Engineer: The target is the Arf-GAP domain of UBA domain-containing protein 3 from Schizosaccharomyces pombe.

Target sequence: ETAIRELVQSVSGNNLCADCSTRGVQWASWNLGIFLCLRCATIHRKLGTHVSKVKSISLDEWSNDQIEKMKHWGNINANRYWNPNPLSHPLPTNALSDEHVMEKYIRDKYERKLFLDENHSTN

Starting 69-residue minibinder: SEEEDREKIENLILALRQILDDGIYITEKHFKRLEREYQKLKRRMPGKISDLTYYFNKVKRRYERQKRQ

Predicted structure:
Amino acid sequence: ETAIRELVQSVSGNNLCADCSTRGVQWASWNLGIFLCLRCATIHRKLGTHVSKVKSISLDEWSNDQIEKMKHWGNINANRYWNPNPLSHPLPTNALSDEHVMEKYIRDKYERKLFLDENHSTN
Amino acid sequence: SEEEDREKIENLILALRQILDDGIYITEKHFKRLEREYQKLKRRMPGKISDLTYYFNKVKRRYERQKRQ
Repeated sequence: ETAIRELVQSVSGNNLCADCSTRGVQWASWNLGIFLCLRCATIHRKLGTHVSKVKSISLDEWSNDQIEKMKHWGNINANRYWNPNPLSHPLPTNALSDEHVMEKYIRDKYERKLFLDENHSTN
Repeated sequence: SEEEDREKIENLILALRQILDDGIYITEKHFKRLEREYQKLKRRMPGKISDLTYYFNKVKRRYERQKRQ
């Protein structure tokens, strides 16, 4: 939809995959508010809809609530929340070539929530 | 290019599979968008779309059933 495509083009950080930084985002997780490449979107599908709800930017229909969620987050803001200390949790060197490594990284980030700020994880 | 079209095929297959797996209601606008993209890829890559055709036809049959309700 036009509104979602505009967010990719006009908002800093949204044109690179939130998880692997590859150019060419065509997917999004609308509950997490992030834009994703095909490969990472496929991995997000494996996590299940209780963690990540994936849609195609161009092929699927978007509700106003989903568009507003993407406007509030976006890749930069979402990564400030999910990986606030990126030097402590960098993408592993072989993640782009090894899907199992990438899947573990994505699960650690969103399912296991291992990268969260210490304030979030110390309840 | 051929690699771009292969990626488009993969994107469309994933979108079609999600509709089927998640039981997503298919509006007329949504179906026409999927159909337009399918027909483009069928013309551009006719020998390389058997999986795409399989999933598209399943979505089309489900859309047609929805219309009768």

Where is the site?

Analyst: It spans target L38, T42 and R45 in helices, Q26, W27, V54 and S56 in strands, and T49 and S58 through E61 in loops. All structures and outcomes here are computed predictions, not measurements.

Engineer: Taking the binder's mutations in turn, what does Q18N+H30R do?

Analyst: Q18, in the first helix, hydrogen-bonds to target R45 and the V54 backbone; H30, in the second, engages target L59, D60 and E61. The predicted effect is neutral, so the start remains the current lead. N18 keeps those bonds and R30 forms a salt bridge with target D60, but binder R33 and E37 leave target L59, perhaps offsetting any gain.

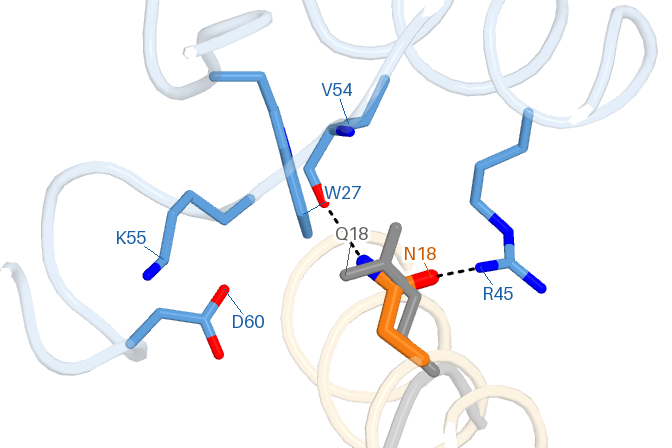
Q18N near target R45 and V54, with the old side chain gray, the new orange and target residues blue. The close-ups each come from a single predicted structure, whose polar contacts are dashed; the text counts only contacts that most of the models share.

Engineer: And K29Y+H30L?

Analyst: K29 grazes target E61, while H30 hydrogen-bonds to that same loop. The predicted effect is strongly negative. No reliable pose emerges, possibly because leucine cannot supply histidine's hydrogen bonds, though either mutation could contribute.

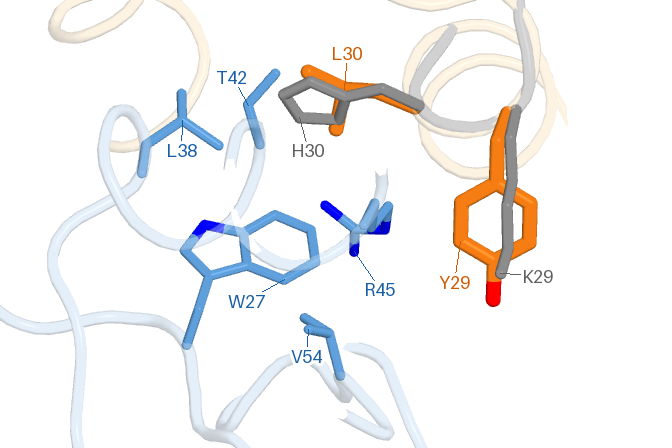
K29Y+H30L with target W27, L38 and R45, the old binder overlaid on the new pose.

Engineer: What about L12Y+R33Q?

Analyst: Both original residues rest against target L59, from different helices. This variant has a large negative predicted effect. Its placement is uncertain; changing two sides of that packing together may be too disruptive.

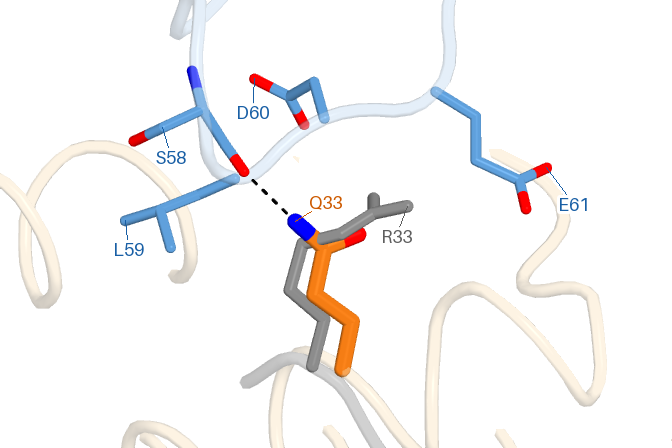
R33Q beside target S58 through E61.

Engineer: How does Q18E+K29N fare?

Analyst: Q18 bonds to target R45 and V54, and K29 skims target E61. The predicted effect is sharply negative, with no dependable docking. Glutamate might seem to suit arginine, but it loses the amide's hydrogen-bond donor, which the target backbone may need. K29N's share is unknown.

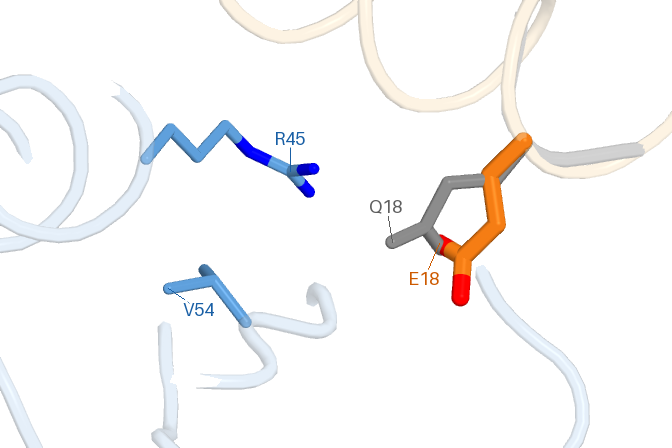
Q18E with target R45 and V54, the old binder overlaid on the new pose.

Engineer: What happens with E2K+N11H?

Analyst: E2 has no stable partner; N11, in the first helix, bonds to target W27 and touches L38. The predicted effect is slightly positive, making this the current lead. H11 hydrogen-bonds to target Q26, W27 and S56 and reaches L59, while K2 stays unengaged. The polar ring may fit this patch well, but the pair doesn't isolate it.

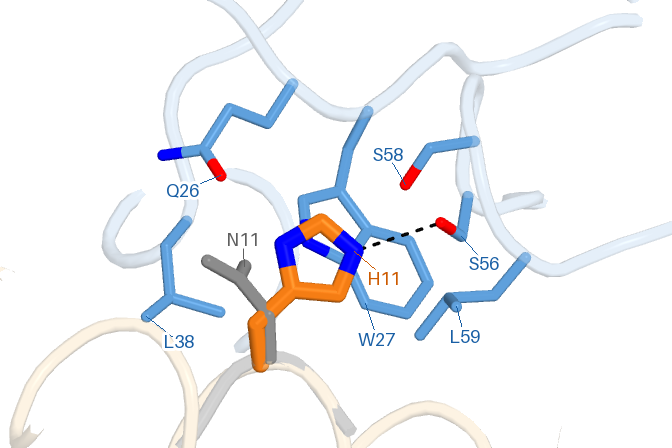
N11H among target Q26, W27, S56 and L59.

Engineer: From there, H11Y+D21Y?

Analyst: H11 holds that network, and D21 forms a salt bridge with target R45. The predicted effect is heavily negative, and the pose becomes unreliable. Extra bulk at 11, lost charge at 21, or both could be responsible.

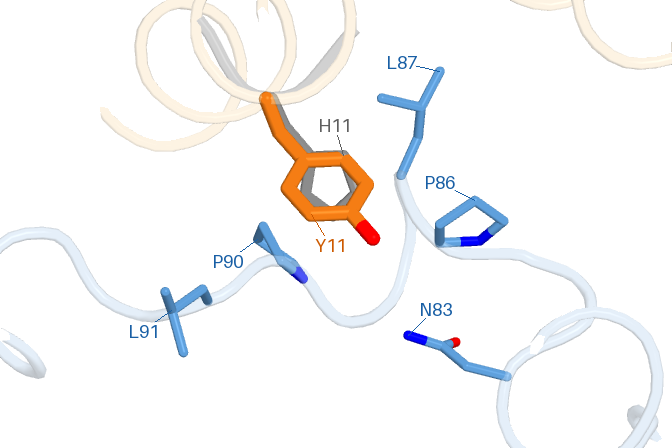
H11Y with target N83, P86 and L87, the old binder overlaid on the new pose.

Engineer: And A15Y+T27A?

Analyst: A15 nestles against target W27 and L59; T27, in a binder loop, hydrogen-bonds to target E61. Here the predicted effect is strongly negative. No convincing arrangement appears: tyrosine may crowd a tight space, and alanine removes a bonding hydroxyl.

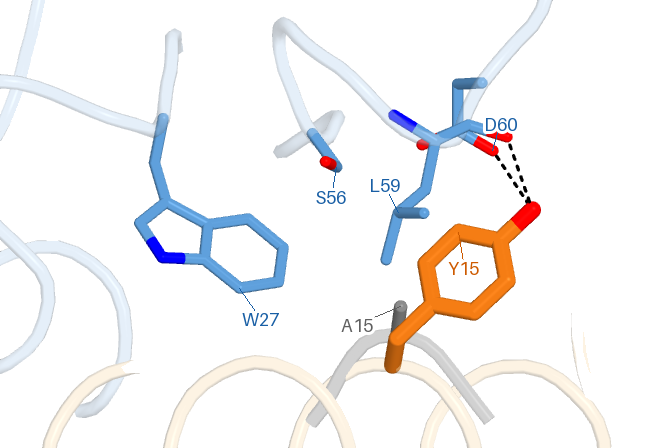
A15Y near target W27, S56 and L59.

Engineer: What does S50R do?

Analyst: S50 sits in the third helix without lasting target contact. The predicted effect is negligible, and the current lead stays. Arginine finds no partner either, probably being too distant, although binder Q18 loses a bond to target D60.

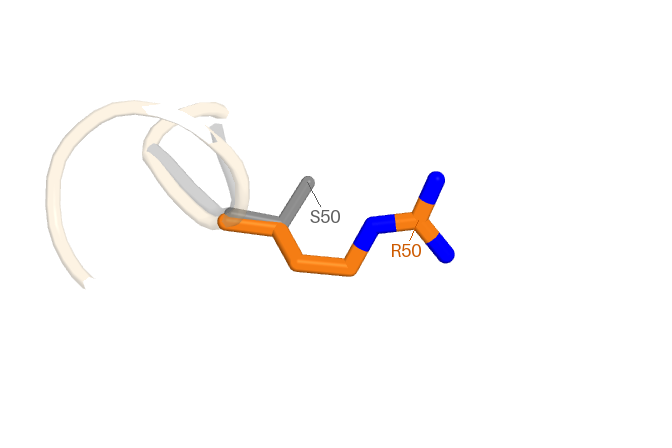
S50R, with no target residue close enough to draw.

Engineer: How about H11N+K58R?

Analyst: H11 bonds to target Q26, W27 and S56; K58, in the third helix, has no steady partner. The predicted effect is neutral. N11 still bonds to target Q26 and W27, which may suffice, and R58 stays free.

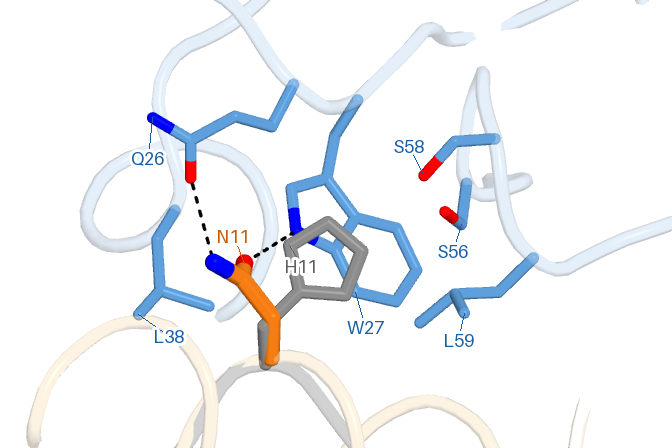
H11N near target Q26, W27 and L38.

Engineer: And H11N alone?

Analyst: It replaces the same bonding histidine, with essentially no predicted effect. N11 bonds to target W27 and touches L38. Histidine's additional contacts therefore don't clearly explain the earlier slight gain, though H11 stays in the current lead.

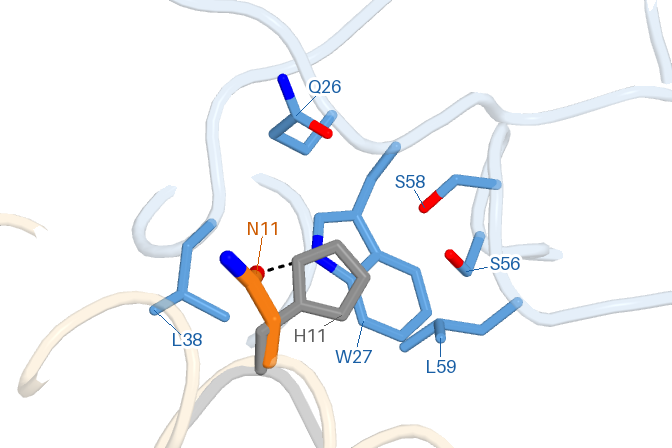
H11N beside target W27, L38 and S56.

Engineer: What about Q18N by itself?

Analyst: Q18 now lies against target R45 and V54, bonding to the V54 backbone and D60. The predicted effect is positive, and this variant becomes the current lead. N18 keeps the backbone bond and exchanges target D60 for R45 as a hydrogen-bond partner. The shorter amide may fit better here; its earlier neutral result came with H30R and a different background.

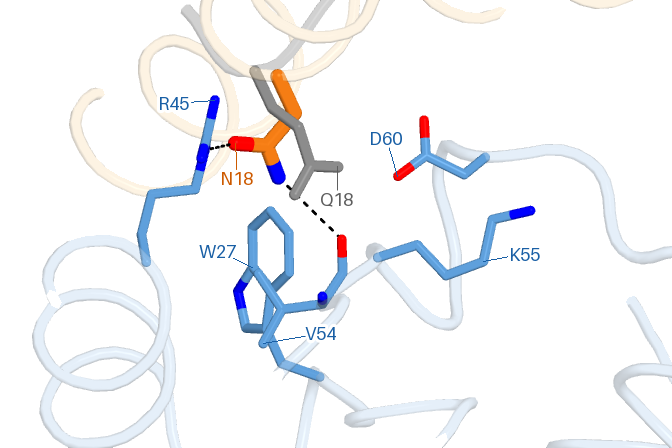
Q18N among target R45, V54 and D60.

Engineer: With N18 present, what does H11N do?

Analyst: H11 still engages target Q26, W27, S56 and L59. Again the predicted effect is neutral, so H11 remains. N11 contacts target W27 and L38, suggesting either polar side chain serves.

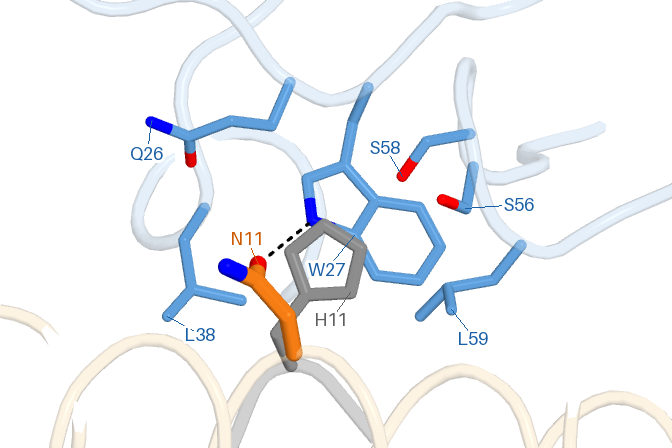
H11N with target Q26, W27 and L38.

Engineer: And H30K+R33H?

Analyst: Both original residues hydrogen-bond to the target's L59 backbone, and H30 also contacts target D60 and E61. The predicted effect is very negative. K30 makes a salt bridge with target D60 and H33 touches target L59, but both backbone bonds vanish. Charge pairing apparently cannot replace that close fit.

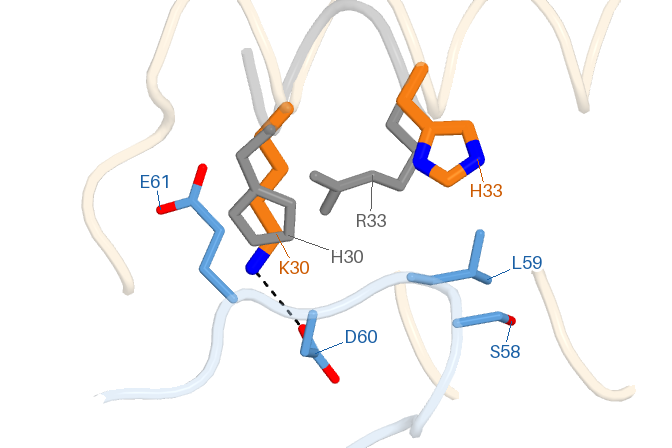
H30K+R33H beside target L59, D60 and E61.

Engineer: How does L12E fare?

Analyst: L12 leans on target L59. The mutation has a large negative predicted effect, leaving no trustworthy pose. Burying a charge against leucine is probably costly.

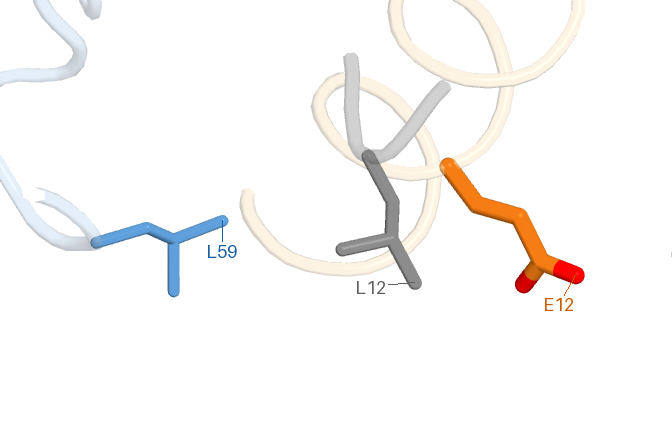
L12E next to target L59.

Engineer: What about A15V+H30Q?

Analyst: A15 touches target L59, and H30 bonds to the target's L59 backbone and D60. The predicted effect is neutral, so neither is kept. V15 meets target W27 and L59, and Q30 preserves both bonds. Modest bulk and a substitute donor seem tolerated.

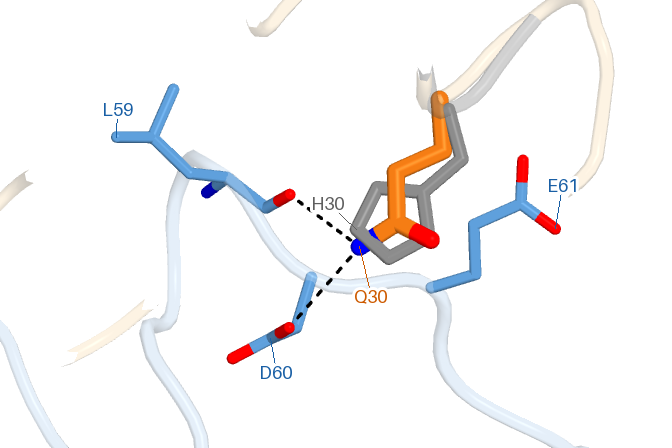
H30Q near target L59, D60 and E61.

Engineer: And H30E?

Analyst: H30 makes those bonds while lying against target D60 and E61. The predicted effect is strongly negative. Docking becomes uncertain, plausibly because glutamate faces two acidic residues and cannot donate a hydrogen bond.

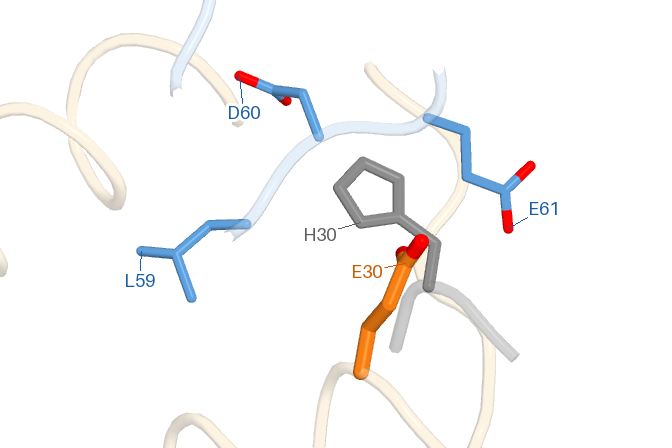
H30E beside target L59, D60 and E61.

Engineer: What does D22W do?

Analyst: D22, in the first helix, pairs with target R45 in the starting design but now only brushes target T49. A slightly positive predicted effect makes this the current lead. W22 covers target T49 and V54, probably adding useful nonpolar contact.

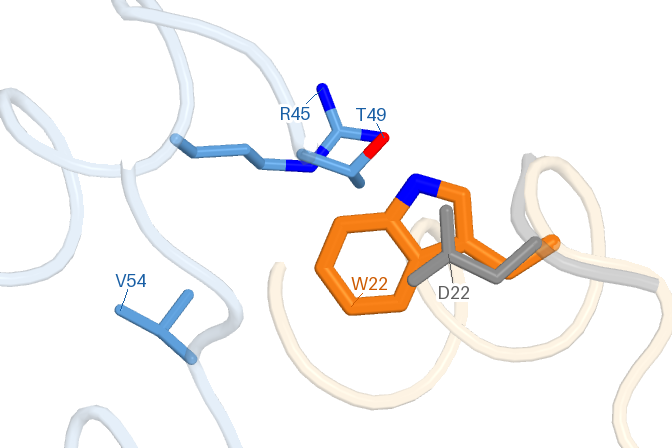
D22W near target R45, T49 and V54.

Engineer: And L12Y alone?

Analyst: L12 still rests on target L59. The predicted effect is neutral, so leucine stays. Y12 preserves the packing, though binder H30 loses its bond to target D60. The earlier L12Y+R33Q setback may thus reflect R33Q, the combination or the background.

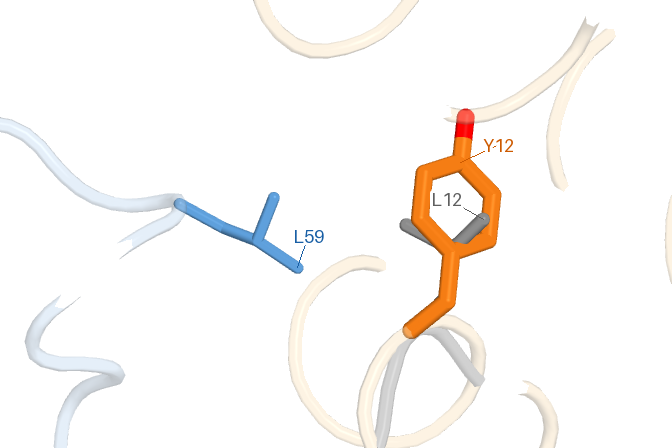
L12Y next to target L59.

Engineer: Which design is best overall?

Analyst: The one carrying E2K+N11H+Q18N+D22W. Its predicted effect relative to the start is strongly positive, and its interface is modelled confidently.

Final sequence: SKEEDREKIEHLILALRNILDWGIYITEKHFKRLEREYQKLKRRMPGKISDLTYYFNKVKRRYERQKRQ

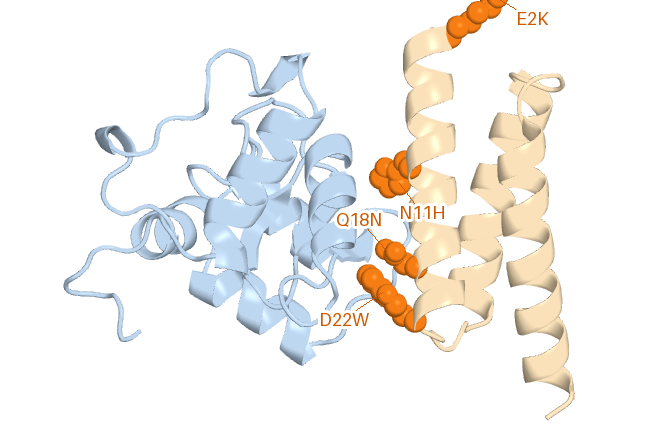
The final complex, target pale blue and binder pale orange, with E2K+N11H+Q18N+D22W as orange spheres.

Engineer: What does this target want from a binder?

Analyst: Along the binder's first helix, the predictions favor histidine or asparagine at 11 against target W27, leucine or tyrosine at 12 and a small residue at 15 against target L59, asparagine at 18 for target R45 and V54, and tryptophan at 22 over target T49 and V54. On the second helix, they favor histidine, glutamine or arginine at 30, bonding to the target's L59 backbone. Binder L14, D21, T27 and R33 also carry contacts, though no variant isolates their value.

They disfavor glutamate at 12 or 30. Paired mutations also suggest avoiding tyrosine at 11 or 15, glutamate at 18, and losing the backbone bonds from 30 and 33 together.